# A nanobody against ribosomal protein uL29

The target is large ribosomal subunit protein uL29 from Streptococcus gordonii.

Target sequence: MKLNEVKEFVKELRGLSQEELAKRENELKKELFELRFQAAAGQLEQTARLKEVKKQIARIKTVQSEVK

Starting nanobody, numbered sequentially along the chain: QVQLQESGGGLVQAGGSLRLSCAASRSISSFSILNWYRQPPGMQRELVATIFDGDMILRADSVKGRFTISRDRARNTVYLQMNSLKPEDTGVYYCNAEEEVGSNGETIDYWGQGTQVTVSS

Structure prediction before any mutation:
Amino acid sequence: MKLNEVKEFVKELRGLSQEELAKRENELKKELFELRFQAAAGQLEQTARLKEVKKQIARIKTVQSEVK
Amino acid sequence: QVQLQESGGGLVQAGGSLRLSCAASRSISSFSILNWYRQPPGMQRELVATIFDGDMILRADSVKGRFTISRDRARNTVYLQMNSLKPEDTGVYYCNAEEEVGSNGETIDYWGQGTQVTVSS
Repeated sequence: MKLNEVKEFVKELRGLSQEELAKRENELKKELFELRFQAAAGQLEQTARLKEVKKQIARIKTVQSEVK
Repeated sequence: QVQLQESGGGLVQAGGSLRLSCAASRSISSFSILNWYRQPPGMQRELVATIFDGDMILRADSVKGRFTISRDRARNTVYLQMNSLKPEDTGVYYCNAEEEVGSNGETIDYWGQGTQVTVSS
């Protein structure tokens, strides 16, 4: 994801409630689990998607820490 | 450097229970993801359960309702409670920890050496 796209994504996240942020984080965690499950079983080599999902979780956590 | 050491494996009859432990050589509070994997005889290692920071858990469908992952931050230990065990649960169980490096979501993986679980019919 390019820098401008990252800035727009983070801006969108800042417009979400804590409840909506938590829902998005949980959806990404479910996706991460599934990707790791498939990778462990030798069915998936989507290392780029795994990395992107982890980056998106980190961005959500950052926005969550900004909002009290 | 983190060392992980599993314990609690053994021979158990079908329908029985075991609790696996994974002791870490330093604080597990720095790990964003803690996992249990298993390797059945002659098969590839498979993901069994995950606990995230914030204590959300996810489990493989094959163990849902029977296995529970948990952790004790004060003891630097991760647990896998295994109930209603079946012969298909036989395998070597591995603890795995993912430590975040930097702020971009990248991780380093650490693995234990494994503990054998054998479920007899």

All structures and outcomes here are computed predictions, and none has been confirmed by experiment.

## Trial 1: Phe52Leu, Val101Ile and Asn104Gly

With Phe52Leu, Val101Ile and Asn104Gly, the nanobody ranks far worse than the starting design, its parent. In the parent, Phe52 of CDR2 rests against target Lys29. In CDR3, Val101 has no stable contact and Asn104 only grazes target Lys55 and Ala58. The variant cannot be placed reliably on the target. Position 52 is the likeliest cause, having the only substantial contact, but this trial does not isolate it. The parent is kept.

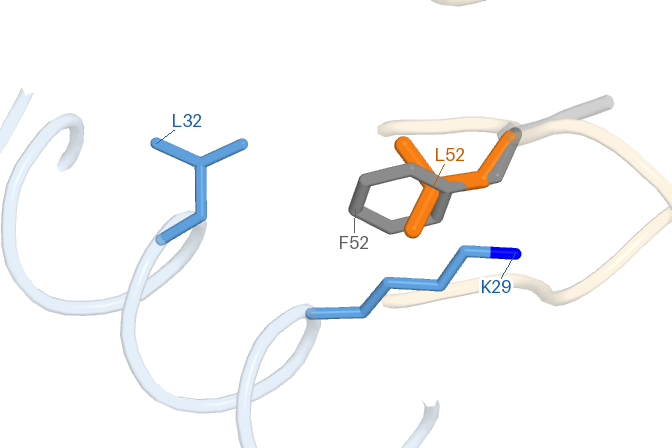
Phe52Leu overlaid on the parent's pose, with the old side chain in gray, the new one in orange, and target Lys29 and Leu32 in blue. Throughout, dashed lines are the polar contacts of just the one model drawn; the text follows the consensus of the predictions, so the two can differ.

## Trial 2: Met56Gln and Thr107Tyr

Met56Gln and Thr107Tyr have a negative predicted effect and are dropped. Met56 in CDR2 lies against target Asn26, Lys29 and Lys30, whereas the more polar glutamine only brushes Asn26 and Lys29. In CDR3, tyrosine replaces a hydrogen bond to target Lys54 with packing. Binder Asp53 also loses its salt bridge to target Lys29, although it escapes the like charge of Glu25. Either mutation could be responsible.

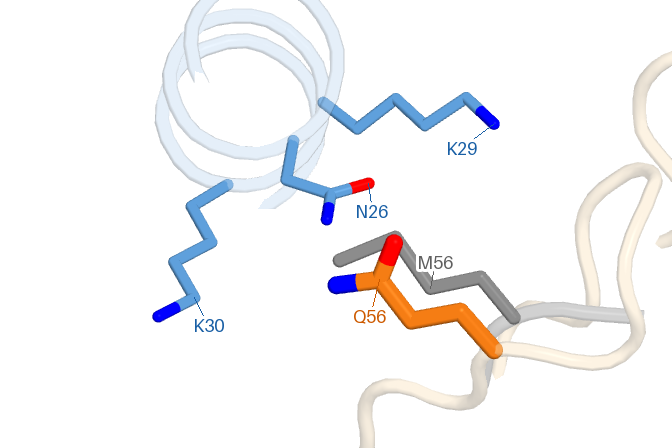
Met56Gln beside target Asn26, Lys29 and Lys30.

## Trial 3: Phe52Ser

Computed binding goes down with Phe52Ser, so the parent stays. The ring's contact with target Lys29 disappears and the pose shifts, bringing binder Ser52 and Met56 against target Phe33. Framework Leu47 leaves target Phe33 and Arg36 for Ala40. This suggests that the ring helps set the position of the whole nanobody.

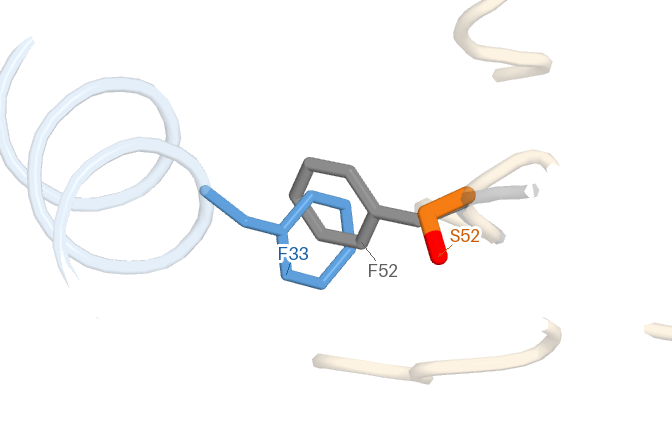
Phe52Ser and target Phe33, with the parent overlaid on the new pose.

## Trial 4: Phe52Leu

Phe52Leu alone has a large negative predicted effect and is discarded. The parent's packing against target Lys29 gives way to a complex with no dependable pose, so this mutation is enough to account for trial 1. A flat aromatic face may support the lysine's hydrocarbon stem better than branched leucine does. The contacts do not explain why the smaller serine costs less.

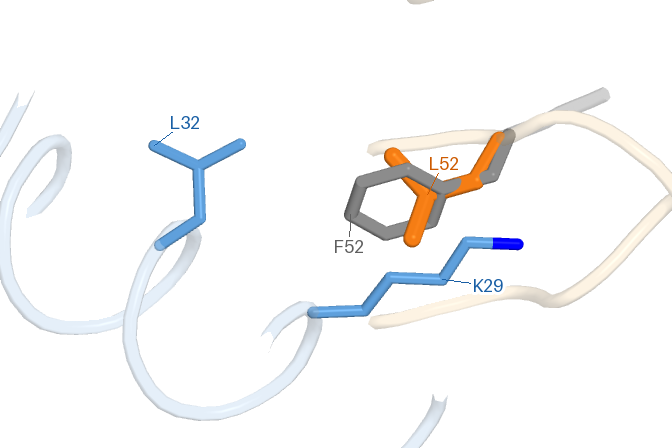
Phe52Leu on the parent's pose, near target Lys29 and Leu32.

## Trial 5: Phe52Leu and Thr107Ser

The variant carrying Phe52Leu and Thr107Ser is expected to be a much weaker binder, and the parent remains. Serine retains a hydroxyl that could in principle preserve the hydrogen bond to target Lys54, but no reliable pose emerges. Because Phe52Leu is so damaging alone, little can be learned about Thr107Ser.

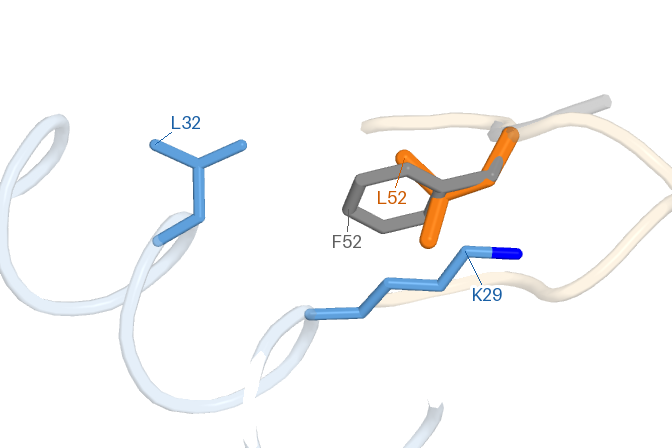
Phe52Leu in the double mutant, superposed on the parent's pose with target Lys29 and Leu32.

## Trial 6: Ile33Ser and Leu58Phe

With Ile33Ser and Leu58Phe, computed binding goes up, and this design becomes the parent. Ile33 in CDR1 hardly reaches target Leu32, while its replacement serine forms a hydrogen bond to target Arg36. Binder Asn35 and Tyr37 gain hydrogen bonds to the same arginine, possibly because the smaller side chain leaves room for its guanidinium group.

In CDR2, Phe58 keeps leucine's contacts with target Lys30 and Phe33 and adds Lys29. Binder Phe52 now packs against target Leu32 too, while binder Met56 loses target Lys30. Both mutations offer plausible gains, and neither can be credited separately.

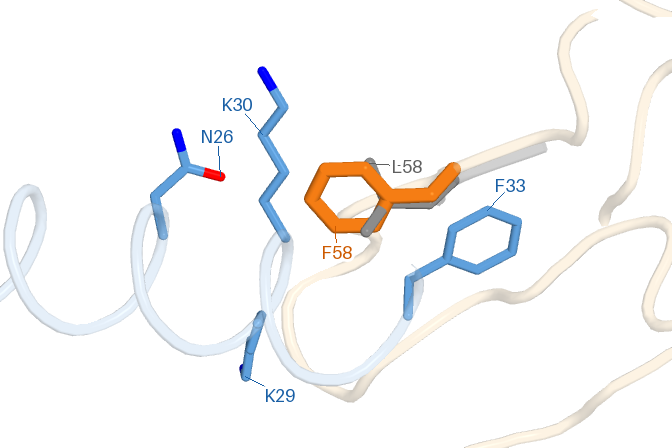
Leu58Phe among target Asn26, Lys29, Lys30 and Phe33.

## Trial 7: Phe52Trp and Thr107Asp

The pairing of Phe52Trp with Thr107Asp ranks far worse and is not kept. Tryptophan preserves the packing against target Lys29 and Leu32, and aspartate turns the hydrogen bond to target Lys54 into a salt bridge. Elsewhere, however, the backbone hydrogen bond between binder Asp53 and target Lys29 is lost, as is the bond from binder Asn96 to target Arg36. These changes do not readily explain so large a fall, but a new salt bridge evidently guarantees no gain.

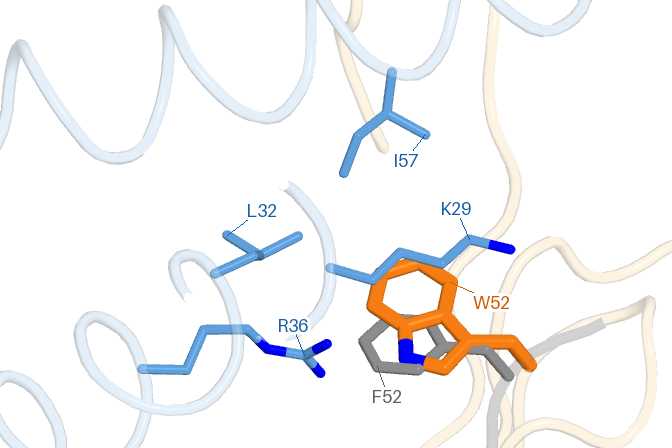
Phe52Trp with target Lys29, Leu32, Arg36 and Ile57.

## Trial 8: Phe52Leu and Arg59Tyr

Phe52Leu and Arg59Tyr send computed binding sharply down, leaving the parent in place. The parent's Phe52 covers target Lys29 and Leu32, whereas its Arg59 only skims target Phe33. The variant has no trustworthy pose, and the earlier results point to leucine as the probable cause.

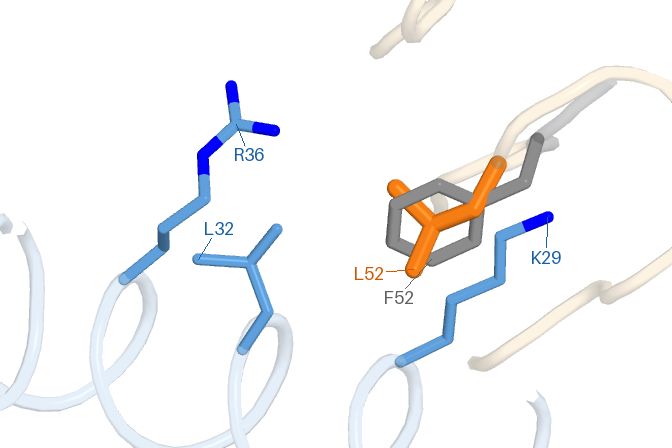
Phe52Leu laid over the parent's pose, beside target Lys29, Leu32 and Arg36.

## Trial 9: Ser33Tyr, Phe58Val and Asn104Asp

The predicted effect of Ser33Tyr, Phe58Val and Asn104Asp is strongly negative, and all are dropped. No convincing complex is found. Tyrosine may crowd the site where serine bonds to target Arg36, and valine may be too short to span target Lys29, Lys30 and Phe33. Binder Asn104 has only marginal contacts, though the new charge there could also matter.

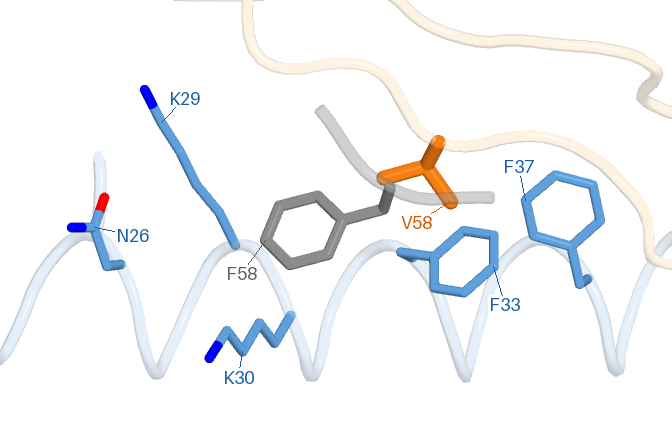
Phe58Val with target Asn26, Lys29, Lys30, Phe33 and Phe37.

## Trial 10: Ser33Glu, Thr50Ile and Asp53Glu

Ser33Glu, Thr50Ile and Asp53Glu are expected to give a far weaker binder, so the parent stands. Each alters an existing contact: Ser33 bonds to target Arg36, Thr50 rests on target Phe33, and Asp53 pairs with target Lys29 and Lys61. All the replacements are larger and may overfill a close fit, but the pose is too uncertain to tell.

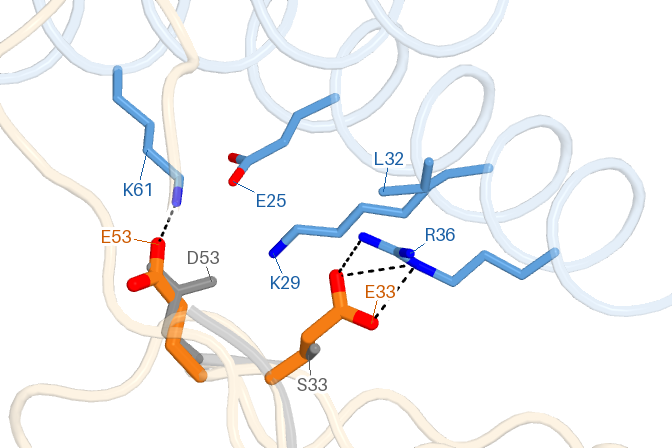
Asp53Glu and Ser33Glu with target Glu25, Lys29, Leu32, Arg36 and Lys61.

## Trial 11: Ser32Asp and Ser33Ala

With Ser32Asp and Ser33Ala in CDR1, the design ranks worse and is set aside. Aspartate gives up a faint contact with target Lys61. Alanine lacks the hydroxyl that bonds to target Arg36, and binder Asn35 and Asn96 lose their bonds to that residue too. A new salt bridge from binder Glu106 to target Lys51 does not make up the difference.

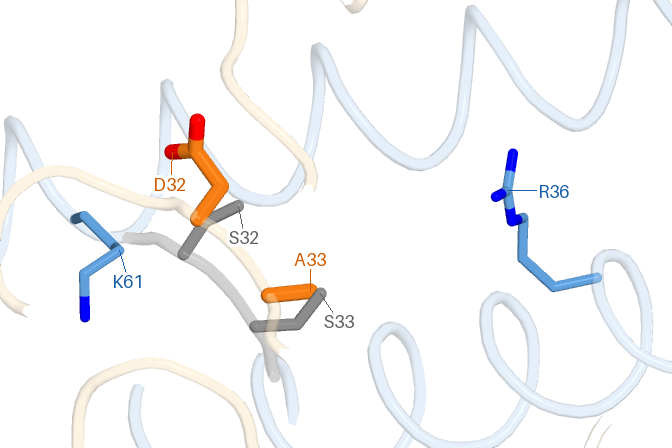
Ser33Ala and Ser32Asp near target Arg36 and Lys61.

## Trial 12: Ser32Asn

Ser32Asn leaves computed binding essentially unchanged and is not adopted. Like serine, asparagine only brushes target Lys61. Binder Asn35 and Asn96 again lose their hydrogen bonds to target Arg36, this time without evident cost. The decline in trial 11 therefore more likely reflects the missing Ser33 hydroxyl or the added negative charge.

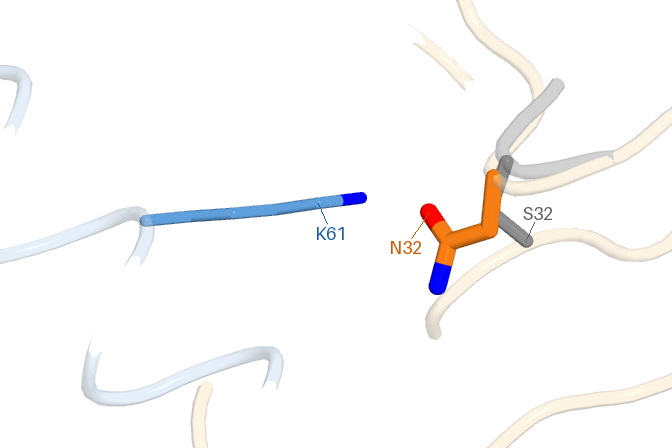
Ser32Asn beside target Lys61.

## Trial 13: Arg59Ile

Arg59Ile ranks about level with the parent, which is retained. Both side chains make only glancing contact with target Phe33, so this CDR2 position seems not to need a charge. The bond from binder Asn35 to target Arg36 once more disappears without an apparent penalty.

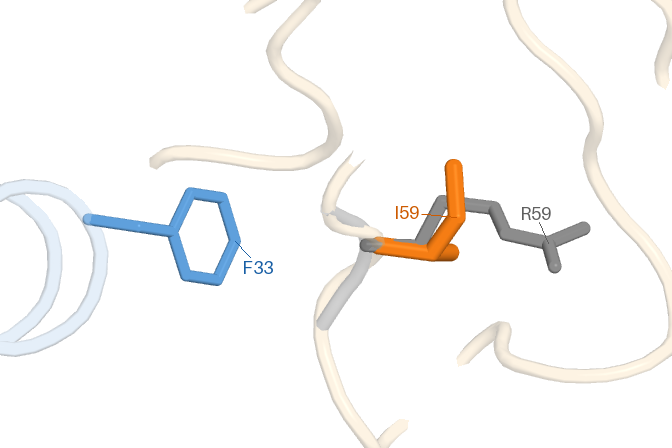
Arg59Ile next to target Phe33.

## Trial 14: Phe52Glu and Asp53Tyr

Computed binding falls steeply with Phe52Glu and Asp53Tyr, and neither is carried forward. The first puts a charge where a ring meets target Lys29 and Leu32. The second removes the carboxylate that pairs with target Lys29 and Lys61. No pose can be assigned with confidence, which suggests that the aromatic and acidic residues cannot simply trade places.

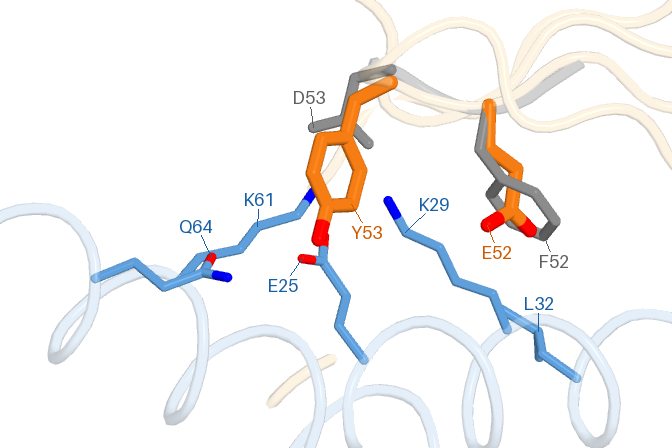
Asp53Tyr and Phe52Glu on the parent's pose, with target Glu25, Lys29, Leu32, Lys61 and Gln64.

## Trial 15: Ser33Gly, Asn35Leu and Phe58Tyr

The combination of Ser33Gly, Asn35Leu and Phe58Tyr ranks far worse and is discarded. Both CDR1 mutations remove side-chain hydrogen bond partners of target Arg36, while tyrosine adds a hydroxyl to the ring lying against target Lys29, Lys30 and Phe33. Less polar surroundings may suit the arginine poorly, but without a reliable pose the cause remains open.

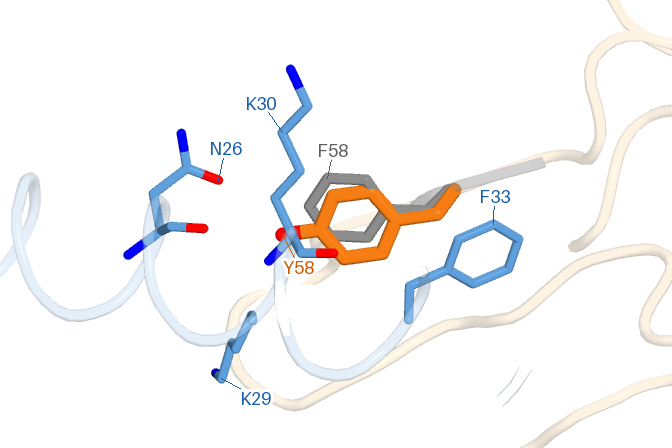
Phe58Tyr superposed on the parent's pose, with target Asn26, Lys29, Lys30 and Phe33.

## Trial 16: Gly105Ala

The predicted effect of Gly105Ala is neutral, and the parent is kept. The added methyl group in CDR3 turns light contact with target Lys54 and Lys55 into packing, and binder Thr107 also settles against Lys54. Meanwhile, binder Tyr37 and Asn96 lose hydrogen bonds to target Arg36. These changes may cancel, or each may matter little.

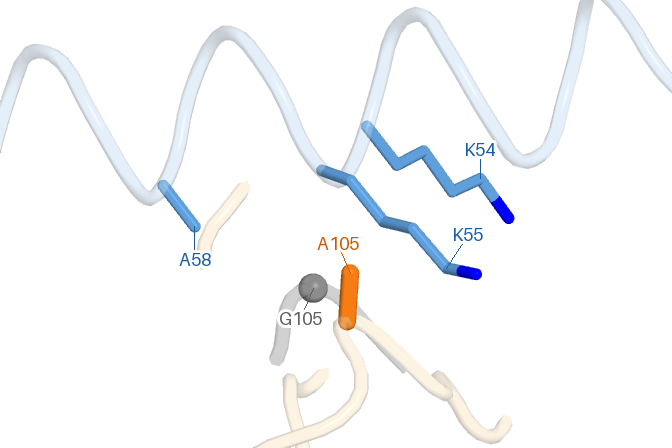
Gly105Ala facing target Lys54, Lys55 and Ala58.

## Trial 17: Asp109Ser

The Asp109Ser variant is expected to be a stronger binder and becomes the parent. Asp109 in CDR3 scarcely reaches target Arg36, and serine has no lasting target contact. Binder Glu98 now packs against that arginine, while binder Asn35, Tyr37 and Asn96 lose their hydrogen bonds to it. The benefit appears indirect: removing a nearby carboxylate may let the arginine settle against Glu98, its salt-bridge partner.

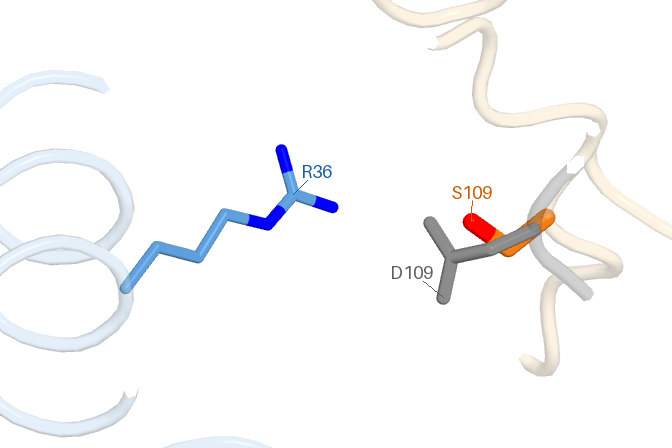
Asp109Ser and target Arg36.

## Trial 18: Phe52Trp, Phe58Asn and Arg59Phe

Together, Phe52Trp, Phe58Asn and Arg59Phe have a positive predicted effect, giving a new parent. Trp52 keeps an aromatic face against target Lys29 and Leu32. Asn58 retains target Phe33 but releases Lys29 and Lys30, and Phe59 only grazes target Phe33. Binder Met56 moves off target Glu25 and regains Lys30, while framework Glu46 gains packing against target Phe37.

The backbone hydrogen bond between binder Asp53 and target Lys29 is lost, as in trial 7, so neither that loss nor tryptophan is harmful in every setting. The smaller residue at binder position 58 may accommodate the larger ring, or Thr107Asp may explain the earlier fall.

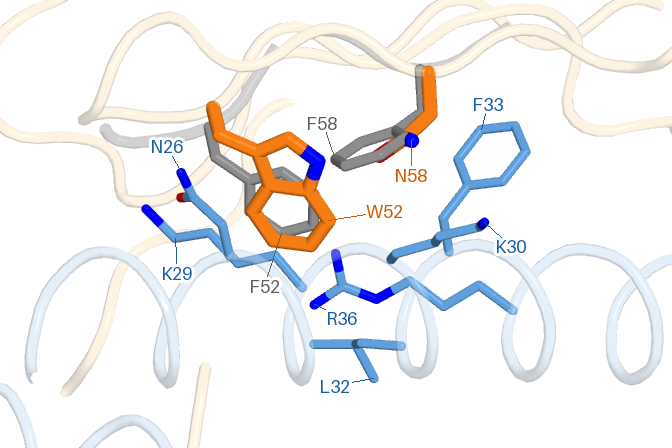
Phe52Trp and Phe58Asn with target Asn26, Lys29, Lys30, Leu32, Phe33 and Arg36.

## Trial 19: Glu100Gln

Computed binding holds roughly steady with Glu100Gln, so the parent remains. Glu100 in CDR3 packs against target Lys61 and forms a salt bridge with it, whereas neutral glutamine rests on target Ala58. The bridge seems dispensable, perhaps because binder Asp53 also pairs with that lysine.

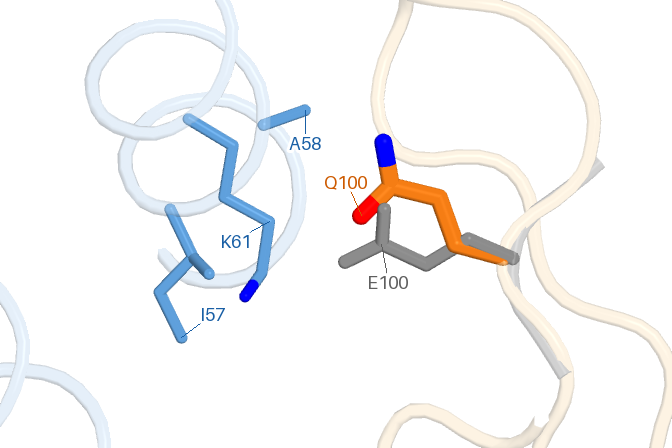
Glu100Gln near target Ile57, Ala58 and Lys61.

## The final design and what the target favors

The best design comes from trial 18 and ranks far better than the start, with a confidently predicted interface. It carries Ile33Ser, Phe52Trp, Leu58Asn, Arg59Phe and Asp109Ser.

Final sequence: QVQLQESGGGLVQAGGSLRLSCAASRSISSFSSLNWYRQPPGMQRELVATIWDGDMINFADSVKGRFTISRDRARNTVYLQMNSLKPEDTGVYYCNAEEEVGSNGETISYWGQGTQVTVSS

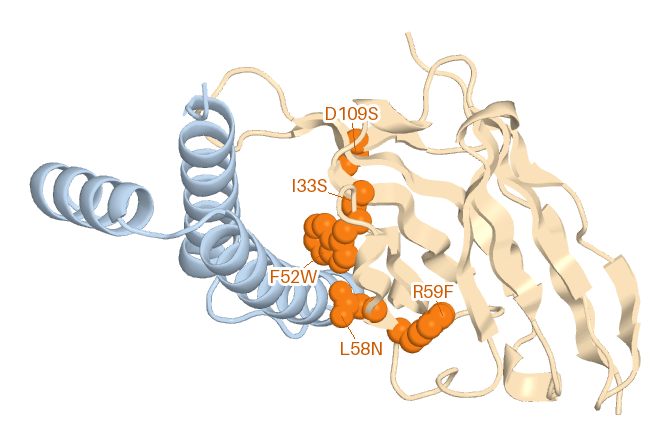
The final complex, with the target in pale blue, the binder in pale orange and side chains that differ from the start as orange spheres.

The predictions most clearly favor an aromatic residue at binder position 52, against Lys29 and Leu32 on the target helix. Phenylalanine serves, as does tryptophan alongside Asn58 and Phe59. Nearby, the best design keeps acidic Asp53 between target Lys29 and Lys61, and flexible, nonpolar Met56 against target Asn26 and Lys30. Binder Glu46, Leu47, Thr50, Asn58 and Ala60 cover the target's Phe33 and Phe37, although their individual contributions are untested.

Around target Arg36, the favored arrangement is a small hydrogen-bonding serine at binder position 33, a salt bridge from Glu98, and serine in place of aspartate at 109. Neutral, polar Thr107 supplies a hydrogen bond to target Lys54. Binder positions 32, 59, 100 and 105 each tolerate the substitution tried alone there.

The predictions argue directly against leucine or serine at position 52. More tentatively, since the evidence comes from combined mutations, they disfavor replacing Ser33, Asp53, Met56 or Thr107.